Researcher: How does an antibody grip a mostly helical surface where exposed aromatic rings lie among charged side chains? It has to cover the rings without stranding the charges. The target is coiled-coil-helix-coiled-coil-helix domain-containing protein 7, from Endopterygota.

Target sequence: MPKNYEAEKNNPCLKEQELSYKCLSKNNFDHGKCELYYANYNNCKEFWNKVRADRRANGIFPYLPDVADRESIKAEYMKTKPT

Starting antibody Fv: VH: QVQLVQSGAEVKKPGASVKVSCKASGYTFTDYTINWVRQATGQGLEWMGWMNPENGNTGYAQKFQGRVTMTRNTSISTAYMELSSLRSEDTAVYYCARLPITFYSYDDIQFVVWGQGTTVTVSS VL: QSVLTQPPSVSAAPGQKVTISCSGSSSNIGILDVYWYQQLPGTAPKLLIYSSDLRLSGIPDRFSGSKSGTSATLGITGLQTGDEADYYCGTTEKSPNDLVVFGGGTKLTVL

Predicted starting complex, target first:
Amino acid sequence: MPKNYEAEKNNPCLKEQELSYKCLSKNNFDHGKCELYYANYNNCKEFWNKVRADRRANGIFPYLPDVADRESIKAEYMKTKPT
Amino acid sequence: QVQLVQSGAEVKKPGASVKVSCKASGYTFTDYTINWVRQATGQGLEWMGWMNPENGNTGYAQKFQGRVTMTRNTSISTAYMELSSLRSEDTAVYYCARLPITFYSYDDIQFVVWGQGTTVTVSS
Amino acid sequence: QSVLTQPPSVSAAPGQKVTISCSGSSSNIGILDVYWYQQLPGTAPKLLIYSSDLRLSGIPDRFSGSKSGTSATLGITGLQTGDEADYYCGTTEKSPNDLVVFGGGTKLTVL
């Protein structure tokens, strides 16, 4: 089992979260120096919340895709996401 | 396994100082920021500040700036919070804690831990 | 005065559902994670929800978190008498001098 499997299983934005924590720690928790990292993390969360909502609406379990499926699902959403 | 164990209750007079200790075990003390939070009886949680044990850097809540000092002794994995010029309003339970902004990795999956609290009573 | 606003109390019968709100601003909840803590009487707070909507390992799935705009919500279904506690939201601010902020707390009573 990967060392952070439980966290990765439940948090599709674990890497983005870790990057923002590294920035905060390096900069004595001055959030203003780390806004781009937090924006990236928030964008990641918004994306996967939309994925969950869509799968819930269509009865597709699990609502949060398994780790192994996430890359392909992300690729599919990027093809069909206008705006 | 991860623990923060705090020093015992204190009774102080107005104008005195108090120093609360917080001994960490079960993890690498210098890897995680220690926060101090207090709670007066029947009241909410009030953040006091953070201290980075690696380098001793601190950030204090504006309300406590000038009255609080947060330090550590890395050789015994212990953090300290000292509050001076005590008033009756400082009567509270004082907690040390690892708060969420410093946890990752599987070895640290017990992310947030709070000390048991230290009651400080300030009375005439 | 708390930067994060919570109702002072909520109540419901065993088996019911409650929600606890946490209202903040664009400088905190609007861009930063929300954490939820349970404080049982006479004990230190315990983390329930981190990163706005993730349960800590060992927390029952009847506890859930969500965030929208500048507000966050803790949901508790299937209420049990053991859920009677104070609940706090927490987040960070952009200011390093008031980095961590908590809501005023919500007392949950299970009738």
């Amino acid at each position: 089992m990967p060392k952070n499997y439980e966290a990765e299983k439940n948090n599709p934005c674990l890497k983005e979260q870790e990057l923002s924590y590294k920035c905060l720690s390096k900069n004595n928790f001055d959030h203003g120096k780390c806004e781009l990292y937090y924006a990236n993390y928030n964008n990641c969360k918004e994306f996967w919340n939309k994925v969950r909502a869509d799968r819930r609406a269509n009865g597709i379990f699990p609502y949060l895709p398994d780790v192994a499926d996430r890359e392909s699902i992300k690729a599919e959403y990027m093809k069909t996401k206008p705006t | 396994q991860v623990q923060l164990v705090q020093s015992g209750a204190e009774v102080k007079k107005p104008g005195a100082s108090v120093k609360v200790s917080c001994k960490a075990s079960g993890y690498t003390f210098t890897d995680y920021t220690i926060n101090w939070v207090r709670q007066a009886t029947g009241q909410g949680l009030e953040w006091m500040g953070w201290m980075n044990p690696e380098n001793g850097n601190t950030g204090y809540a504006q309300k406590f700036q000038g009255r609080v000092t947060m330090t550590r002794n890395t050789s015994i994995s212990t953090a300290y919070m000292e509050l001076s010029s005590l008033r009756s309003e400082d009567t509270a339970v004082y907690y040390c804690a690892r708060l969420p902004i410093t946890f990752y990795s599987y070895d640290d999956i017990q992310f947030v831990v709070w000390g048991q609290g230290t009651t400080v009573t300030v009375s005439s | 005065q708390s930067v994060l606003t919570q109702p002072p109390s909520v109540s419901a019968a065993p088996g019911q559902k409650v929600t606890i709100s946490c209202s903040g601003s664009s400088s905190n909840i609007g861009i930063l994670d929300v954490y939820w803590y349970q404080q049982l009487p006479g004990t230190a707070p315990k983390l329930l929800i981190y990163s706005s909507d993730l349960r800590l390992s060992g927390i029952p799935d009847r506890f859930s978190g969500s965030k929208s705009g500048t507000s966050a919500t803790l949901g508790i279904t299937g209420l049990q008498t053991g859920d009677e506690a104070d609940y706090y939201c927490g987040t960070t601010e952009k200011s390093p001098n008031d980095l961590v902020v908590f809501g005023g707390g919500t007392k949950l009573t299970v009738l």

Modeller: Every binding verdict here comes from a prediction, and the structures too are computed, not measured. Numbering runs sequentially along each chain. Binder residues are marked heavy or light, and all others belong to the target.

Researcher: Light Asp33 hydrogen-bonds to Tyr41, rests against it and forms a salt bridge with Lys45. Does light p.Asp33Ile improve binding?

Modeller: No, predicted binding is worse, so the start remains the working design. The mutant cannot be placed reliably, but isoleucine can supply neither polar interaction, which probably explains the loss.

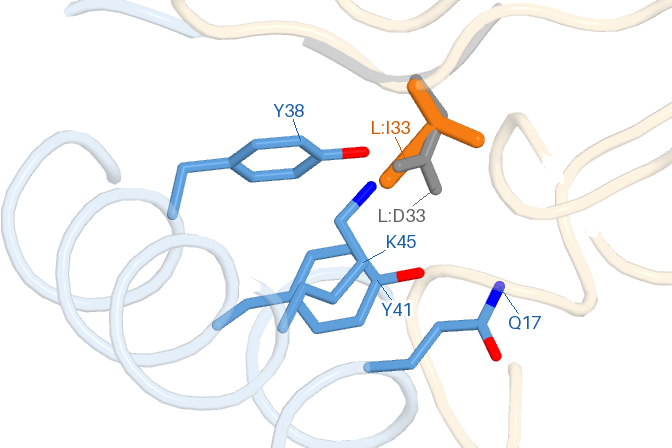
Light p.Asp33Ile overlaid on the earlier pose, with the old side chain gray, the new one orange, and target Gln17, Tyr38, Tyr41 and Lys45 blue. Each close-up shows one of several predicted models, with close polar atoms joined by dashes; the description keeps to bonds found in a majority of the models.

Researcher: Light Ile31 has a backbone hydrogen bond with Asn42, and light Thr92 has no steady contact. Would you keep light p.Ile31Tyr with light p.Thr92Leu?

Modeller: Keep both in the working design; predicted binding improves greatly. Light Tyr31 hydrogen-bonds to His31 and lies against it and Tyr38, while light Leu92 meets Tyr21. Light Leu32 trades His31 for Tyr21 and Tyr41. Better coverage of the rings probably helps, though neither edit can take sole credit.

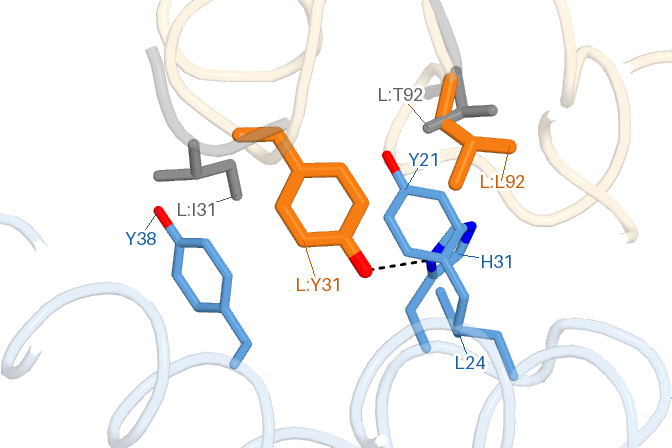
Light p.Ile31Tyr and p.Thr92Leu near target Tyr21, Leu24, His31 and Tyr38, with the old binder overlaid on the new pose.

Researcher: Light Lys94 touches His31 and pairs with Glu35. What verdict would you give light p.Lys94Arg?

Modeller: Neutral; predicted binding is about flat, so lysine stays. Arginine preserves both contacts, suggesting that either long, positive side chain serves.

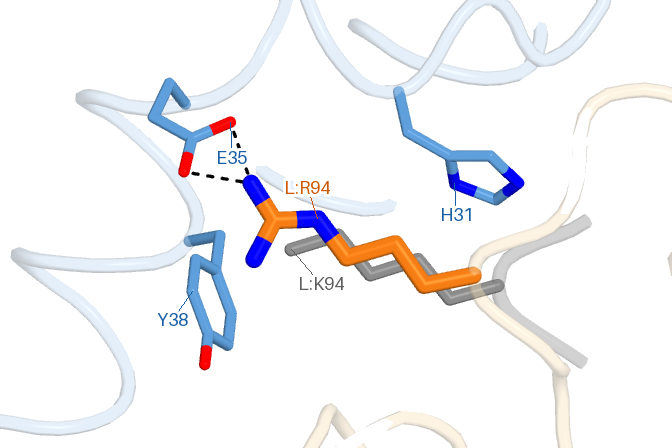
Light p.Lys94Arg with target His31, Glu35 and Tyr38.

Researcher: Heavy Thr102 rests on Phe29, and light Leu92 on Tyr21. With heavy p.Thr102Ser and light p.Leu92Trp, is binding tightened or loosened?

Modeller: Greatly loosened, by the look of the prediction. The serine has no steady contact, and light Ser95 loses its backbone hydrogen bond with His31. The tryptophan reaches Tyr21, Leu24, Phe29 and His31, but touching more need not mean fitting better. Its bulk or the missing threonine methyl could be responsible.

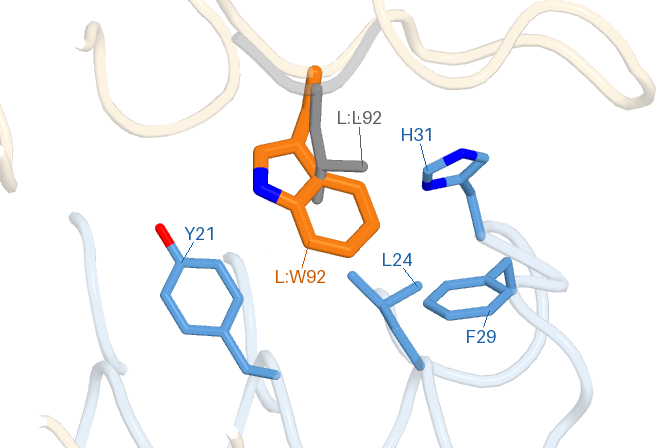
Light p.Leu92Trp with target Tyr21, Leu24, Phe29 and His31.

Researcher: Heavy Thr102 and light Leu99 both contact Phe29. Is heavy p.Thr102Gly with light p.Leu99Pro neutral?

Modeller: No, it is predicted to be very detrimental. No dependable pose emerges. Both edits remove nonpolar surface and alter backbone flexibility, so either might disrupt the loops around Phe29.

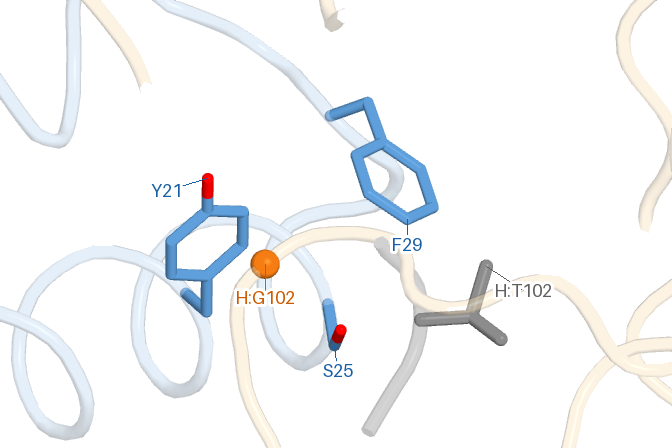
Heavy p.Thr102Gly overlaid on the earlier pose, with target Tyr21, Ser25 and Phe29.

Researcher: Light Asn28 has no steady partner, while light Lys94 meets His31 and Glu35. Does light p.Asn28Tyr with light p.Lys94Tyr bind better?

Modeller: No, it is expected to bind far worse, and its placement is uncertain. Losing the charge facing Glu35 is a plausible cause, though the other tyrosine might disturb its own loop.

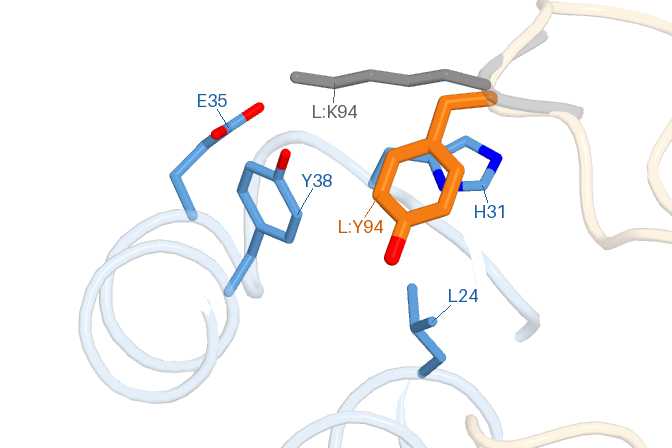
Light p.Lys94Tyr overlaid on the earlier pose, with target Leu24, His31, Glu35 and Tyr38.

Researcher: Light Tyr31 engages His31 and Tyr38, and light Leu92 touches Tyr21. Would you keep or drop light p.Tyr31Phe with light p.Leu92Ile?

Modeller: Either way; computed binding hardly shifts, and the working design stands. Both replacements retain the packing. The hydrogen bond to His31 disappears, so the ring seems to matter more than its hydroxyl here.

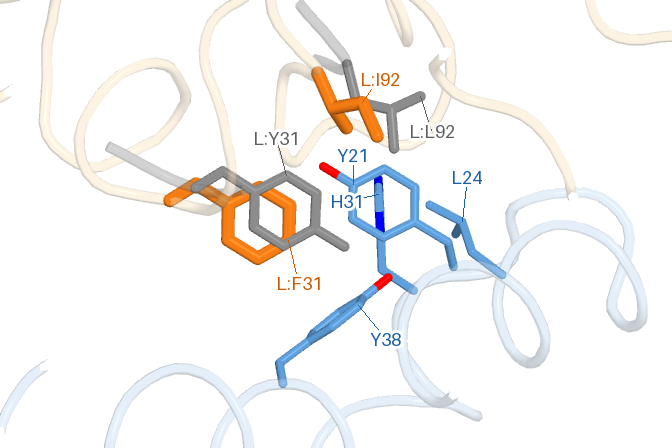
Light p.Tyr31Phe and p.Leu92Ile with target Tyr21, Leu24, His31 and Tyr38.

Researcher: Light Lys94 contacts His31 and Glu35, and light Leu99 contacts Phe29. What is your verdict on light p.Lys94Ser with light p.Leu99Tyr?

Modeller: Unfavourable; predicted binding falls sharply. Without a trustworthy pose, I can only suspect the lost salt bridge, crowding at Phe29, or both.

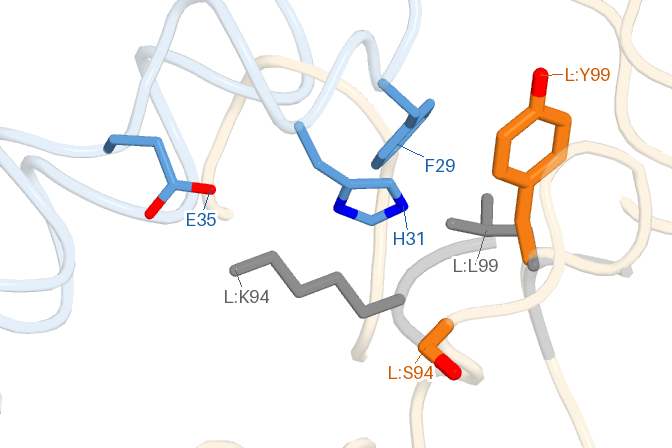
Light p.Lys94Ser and p.Leu99Tyr overlaid on the earlier pose, with target Phe29, His31 and Glu35.

Researcher: Heavy Thr102 touches Phe29, and light Ser95 has a backbone hydrogen bond with His31. Does heavy p.Thr102Ala with light p.Ser95Arg tighten or loosen binding?

Modeller: It loosens modelled binding greatly. The pose shifts, with the alanine against Tyr21 and the arginine lacking a steady partner. Hydrogen bonds from light Tyr31 to His31 and heavy Tyr106 to Glu18 vanish, suggesting that the disturbance spreads across both chains.

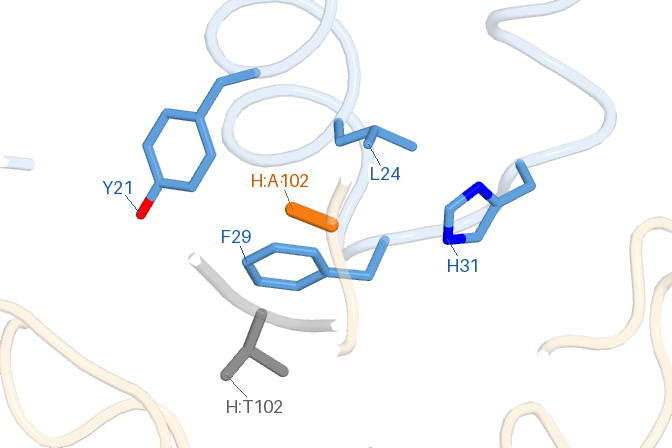
Heavy p.Thr102Ala near target Tyr21, Leu24, Phe29 and His31, with the old binder overlaid on the new pose.

Researcher: Heavy Asp107 lies against Lys3. Is heavy p.Asp107Glu a neutral change?

Modeller: No, it is predicted to be beneficial and joins the working design. Glutamate keeps that contact, adding a salt bridge with Lys3 and a hydrogen bond to Asn4. The extra methylene apparently brings the same charge within reach.

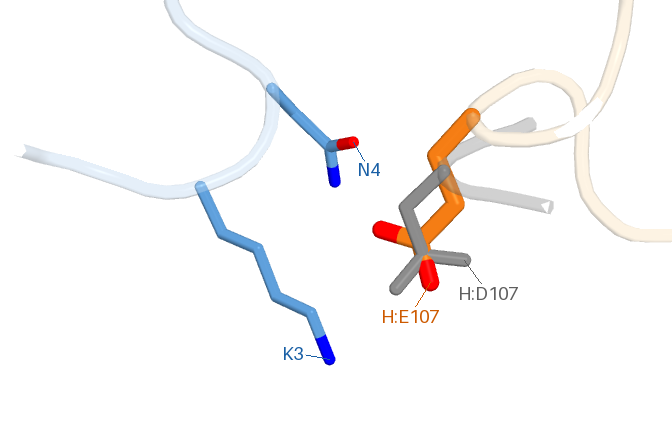
Heavy p.Asp107Glu with target Lys3 and Asn4.

Researcher: Heavy Pro100 grazes Tyr21, and heavy Glu107 holds Lys3 and Asn4. Does heavy p.Pro100Ala with heavy p.Glu107Asp improve binding?

Modeller: No, predicted binding drops. The alanine makes no steady contact, while the aspartate loses both polar links and sits near the similarly charged Glu18. Undoing the previous gain may be explanation enough, leaving the proline's role unclear.

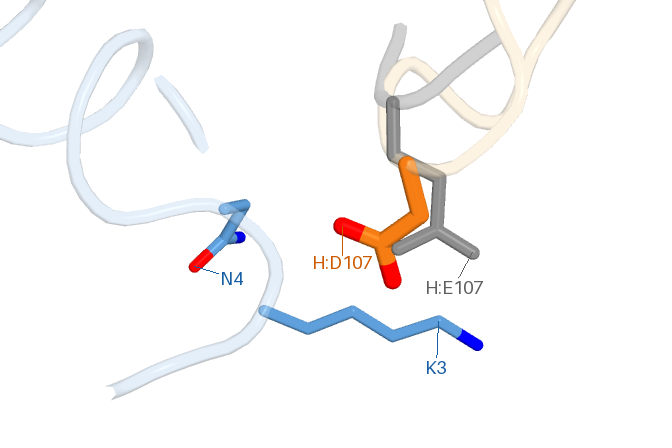
Heavy p.Glu107Asp with target Lys3 and Asn4.

Researcher: Heavy Tyr104 leans on Lys22 and Ser25, and light Tyr31 on His31 and Tyr38. Keep or drop heavy p.Tyr104Leu with light p.Tyr31Phe?

Modeller: Drop it; computed binding suffers. The leucine finds no steady contact, while the phenylalanine keeps its packing without the hydrogen bond to His31. Since phenylalanine is tolerated in an earlier mutant, losing the heavy-chain ring is the likelier cause.

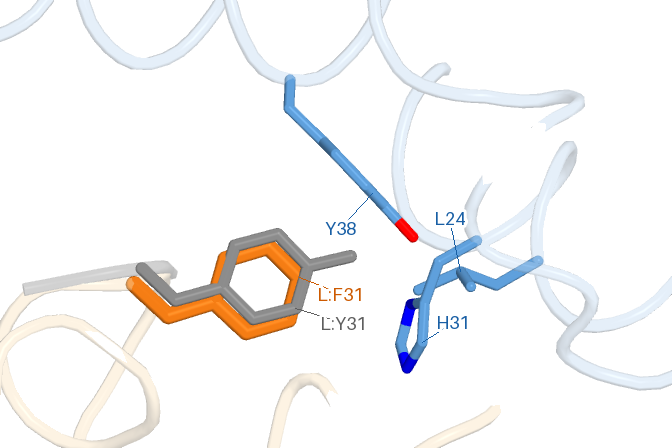
Light p.Tyr31Phe with target Leu24, His31 and Tyr38.

Researcher: Neither heavy Thr33 nor light Ser52 steadily touches the target now. How do you judge heavy p.Thr33Phe with light p.Ser52Asp?

Modeller: Favourable; predicted binding rises, and both enter the working design. The phenylalanine covers Ser25 and Phe29, the aspartate pairs with Lys45, and light Asp53 gains a salt bridge with Arg52. Added packing and charge pairing may both contribute.

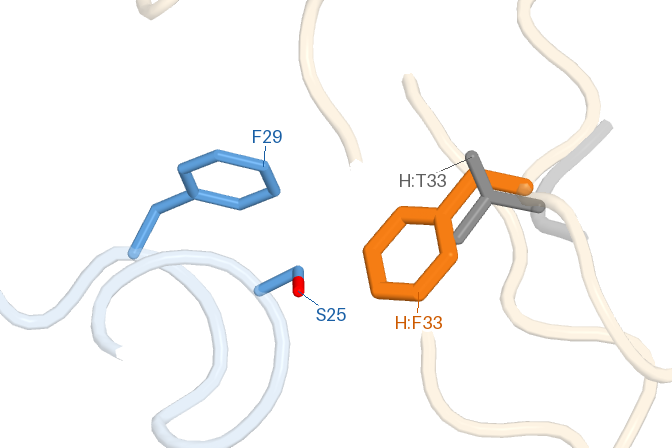
Heavy p.Thr33Phe with target Ser25 and Phe29.

Researcher: Light Leu32 sits against Tyr38 and Tyr41, with a backbone hydrogen bond to Lys45. Light Leu54 touches Asn10 and Asn11. Is binding tighter or looser with light p.Leu32Trp and light p.Leu54Asp?

Modeller: Looser, going by the prediction. The tryptophan contacts Leu24, His31 and Tyr38, giving up Tyr41 and Lys45, and the aspartate only brushes the asparagines. Light Asp33, light Glu93 and light Lys94 lose hydrogen bonds, perhaps because the larger ring displaces its neighbours.

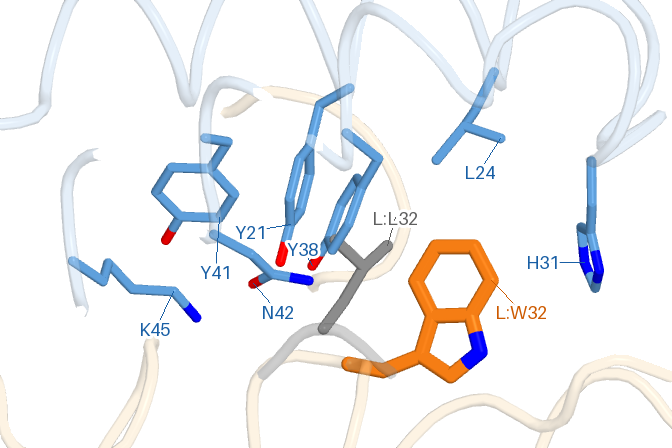
Light p.Leu32Trp with target Tyr21, Leu24, His31, Tyr38, Tyr41, Asn42 and Lys45.

Researcher: Heavy Phe33 covers Ser25 and Phe29, while light Tyr31 engages His31, Tyr38 and Asn42. Is heavy p.Phe33Tyr with light p.Tyr31Phe neutral?

Modeller: No, it is predicted to be detrimental. Both rings keep their packing, but the light-chain ring loses its hydrogen bond to His31, and light Lys94 trades a bond to Tyr38 for one to Glu35. The added hydroxyl may be awkward to bury, though the contacts do not settle the cause.

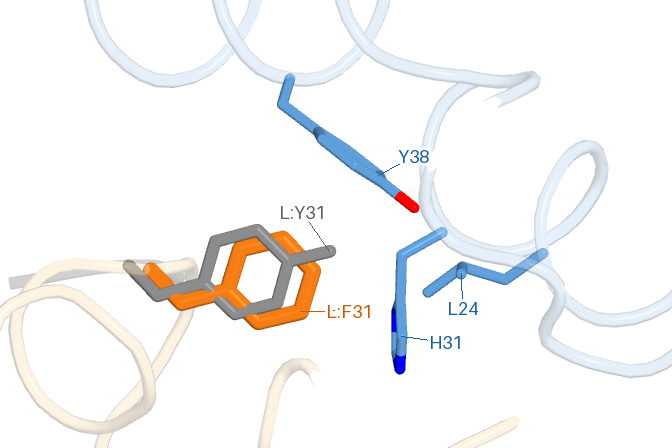
Light p.Tyr31Phe with target Leu24, His31 and Tyr38.

Researcher: Heavy Thr102 now just skims Tyr21 and Ser25, and light Tyr31 still meets His31, Tyr38 and Asn42. Does heavy p.Thr102Leu with light p.Tyr31Trp bind better?

Modeller: No, predicted binding is far worse. The leucine reaches Phe29, but heavy Ile101 loses that ring and heavy Phe33 loses Ser25. The tryptophan retains the packing, yet neither it nor light Glu93 hydrogen-bonds to His31. Either larger side chain may crowd the interface.

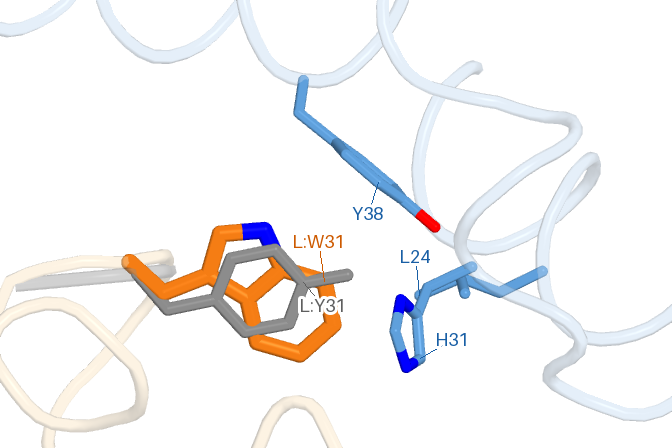
Light p.Tyr31Trp with target Leu24, His31 and Tyr38.

Researcher: Which design ranks highest overall?

Modeller: The one carrying light p.Ile31Tyr, p.Ser52Asp and p.Thr92Leu with heavy p.Thr33Phe and p.Asp107Glu. It is predicted to bind far better than the start, with a confidently modelled interface.

Its sequence: VH: QVQLVQSGAEVKKPGASVKVSCKASGYTFTDYFINWVRQATGQGLEWMGWMNPENGNTGYAQKFQGRVTMTRNTSISTAYMELSSLRSEDTAVYYCARLPITFYSYEDIQFVVWGQGTTVTVSS VL: QSVLTQPPSVSAAPGQKVTISCSGSSSNIGYLDVYWYQQLPGTAPKLLIYSDDLRLSGIPDRFSGSKSGTSATLGITGLQTGDEADYYCGTLEKSPNDLVVFGGGTKLTVL

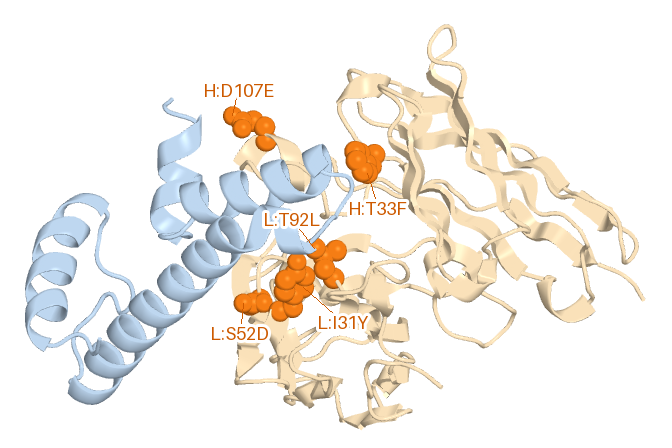
The whole final complex, with the target pale blue, the binder pale orange, and side chains that differ from the start as orange spheres.

Researcher: What does this target want from a binder?

Modeller: The predictions favour covering its rings with fitted side chains: tyrosine at light 31 against His31 and Tyr38, leucine or isoleucine at light 92 against Tyr21, and phenylalanine at heavy 33 against Phe29. They also favour matched charges: aspartates at light 33 and 52 for Lys45, glutamate at heavy 107 for Lys3, and lysine or arginine at light 94 near Glu35.

They disfavour a hydrophobic replacement at light 33 and a shorter acid at heavy 107. On the less certain evidence of paired edits, they favour retaining heavy Thr102, heavy Tyr104 and light Leu99, and avoiding tryptophan at light 31, 32 and 92.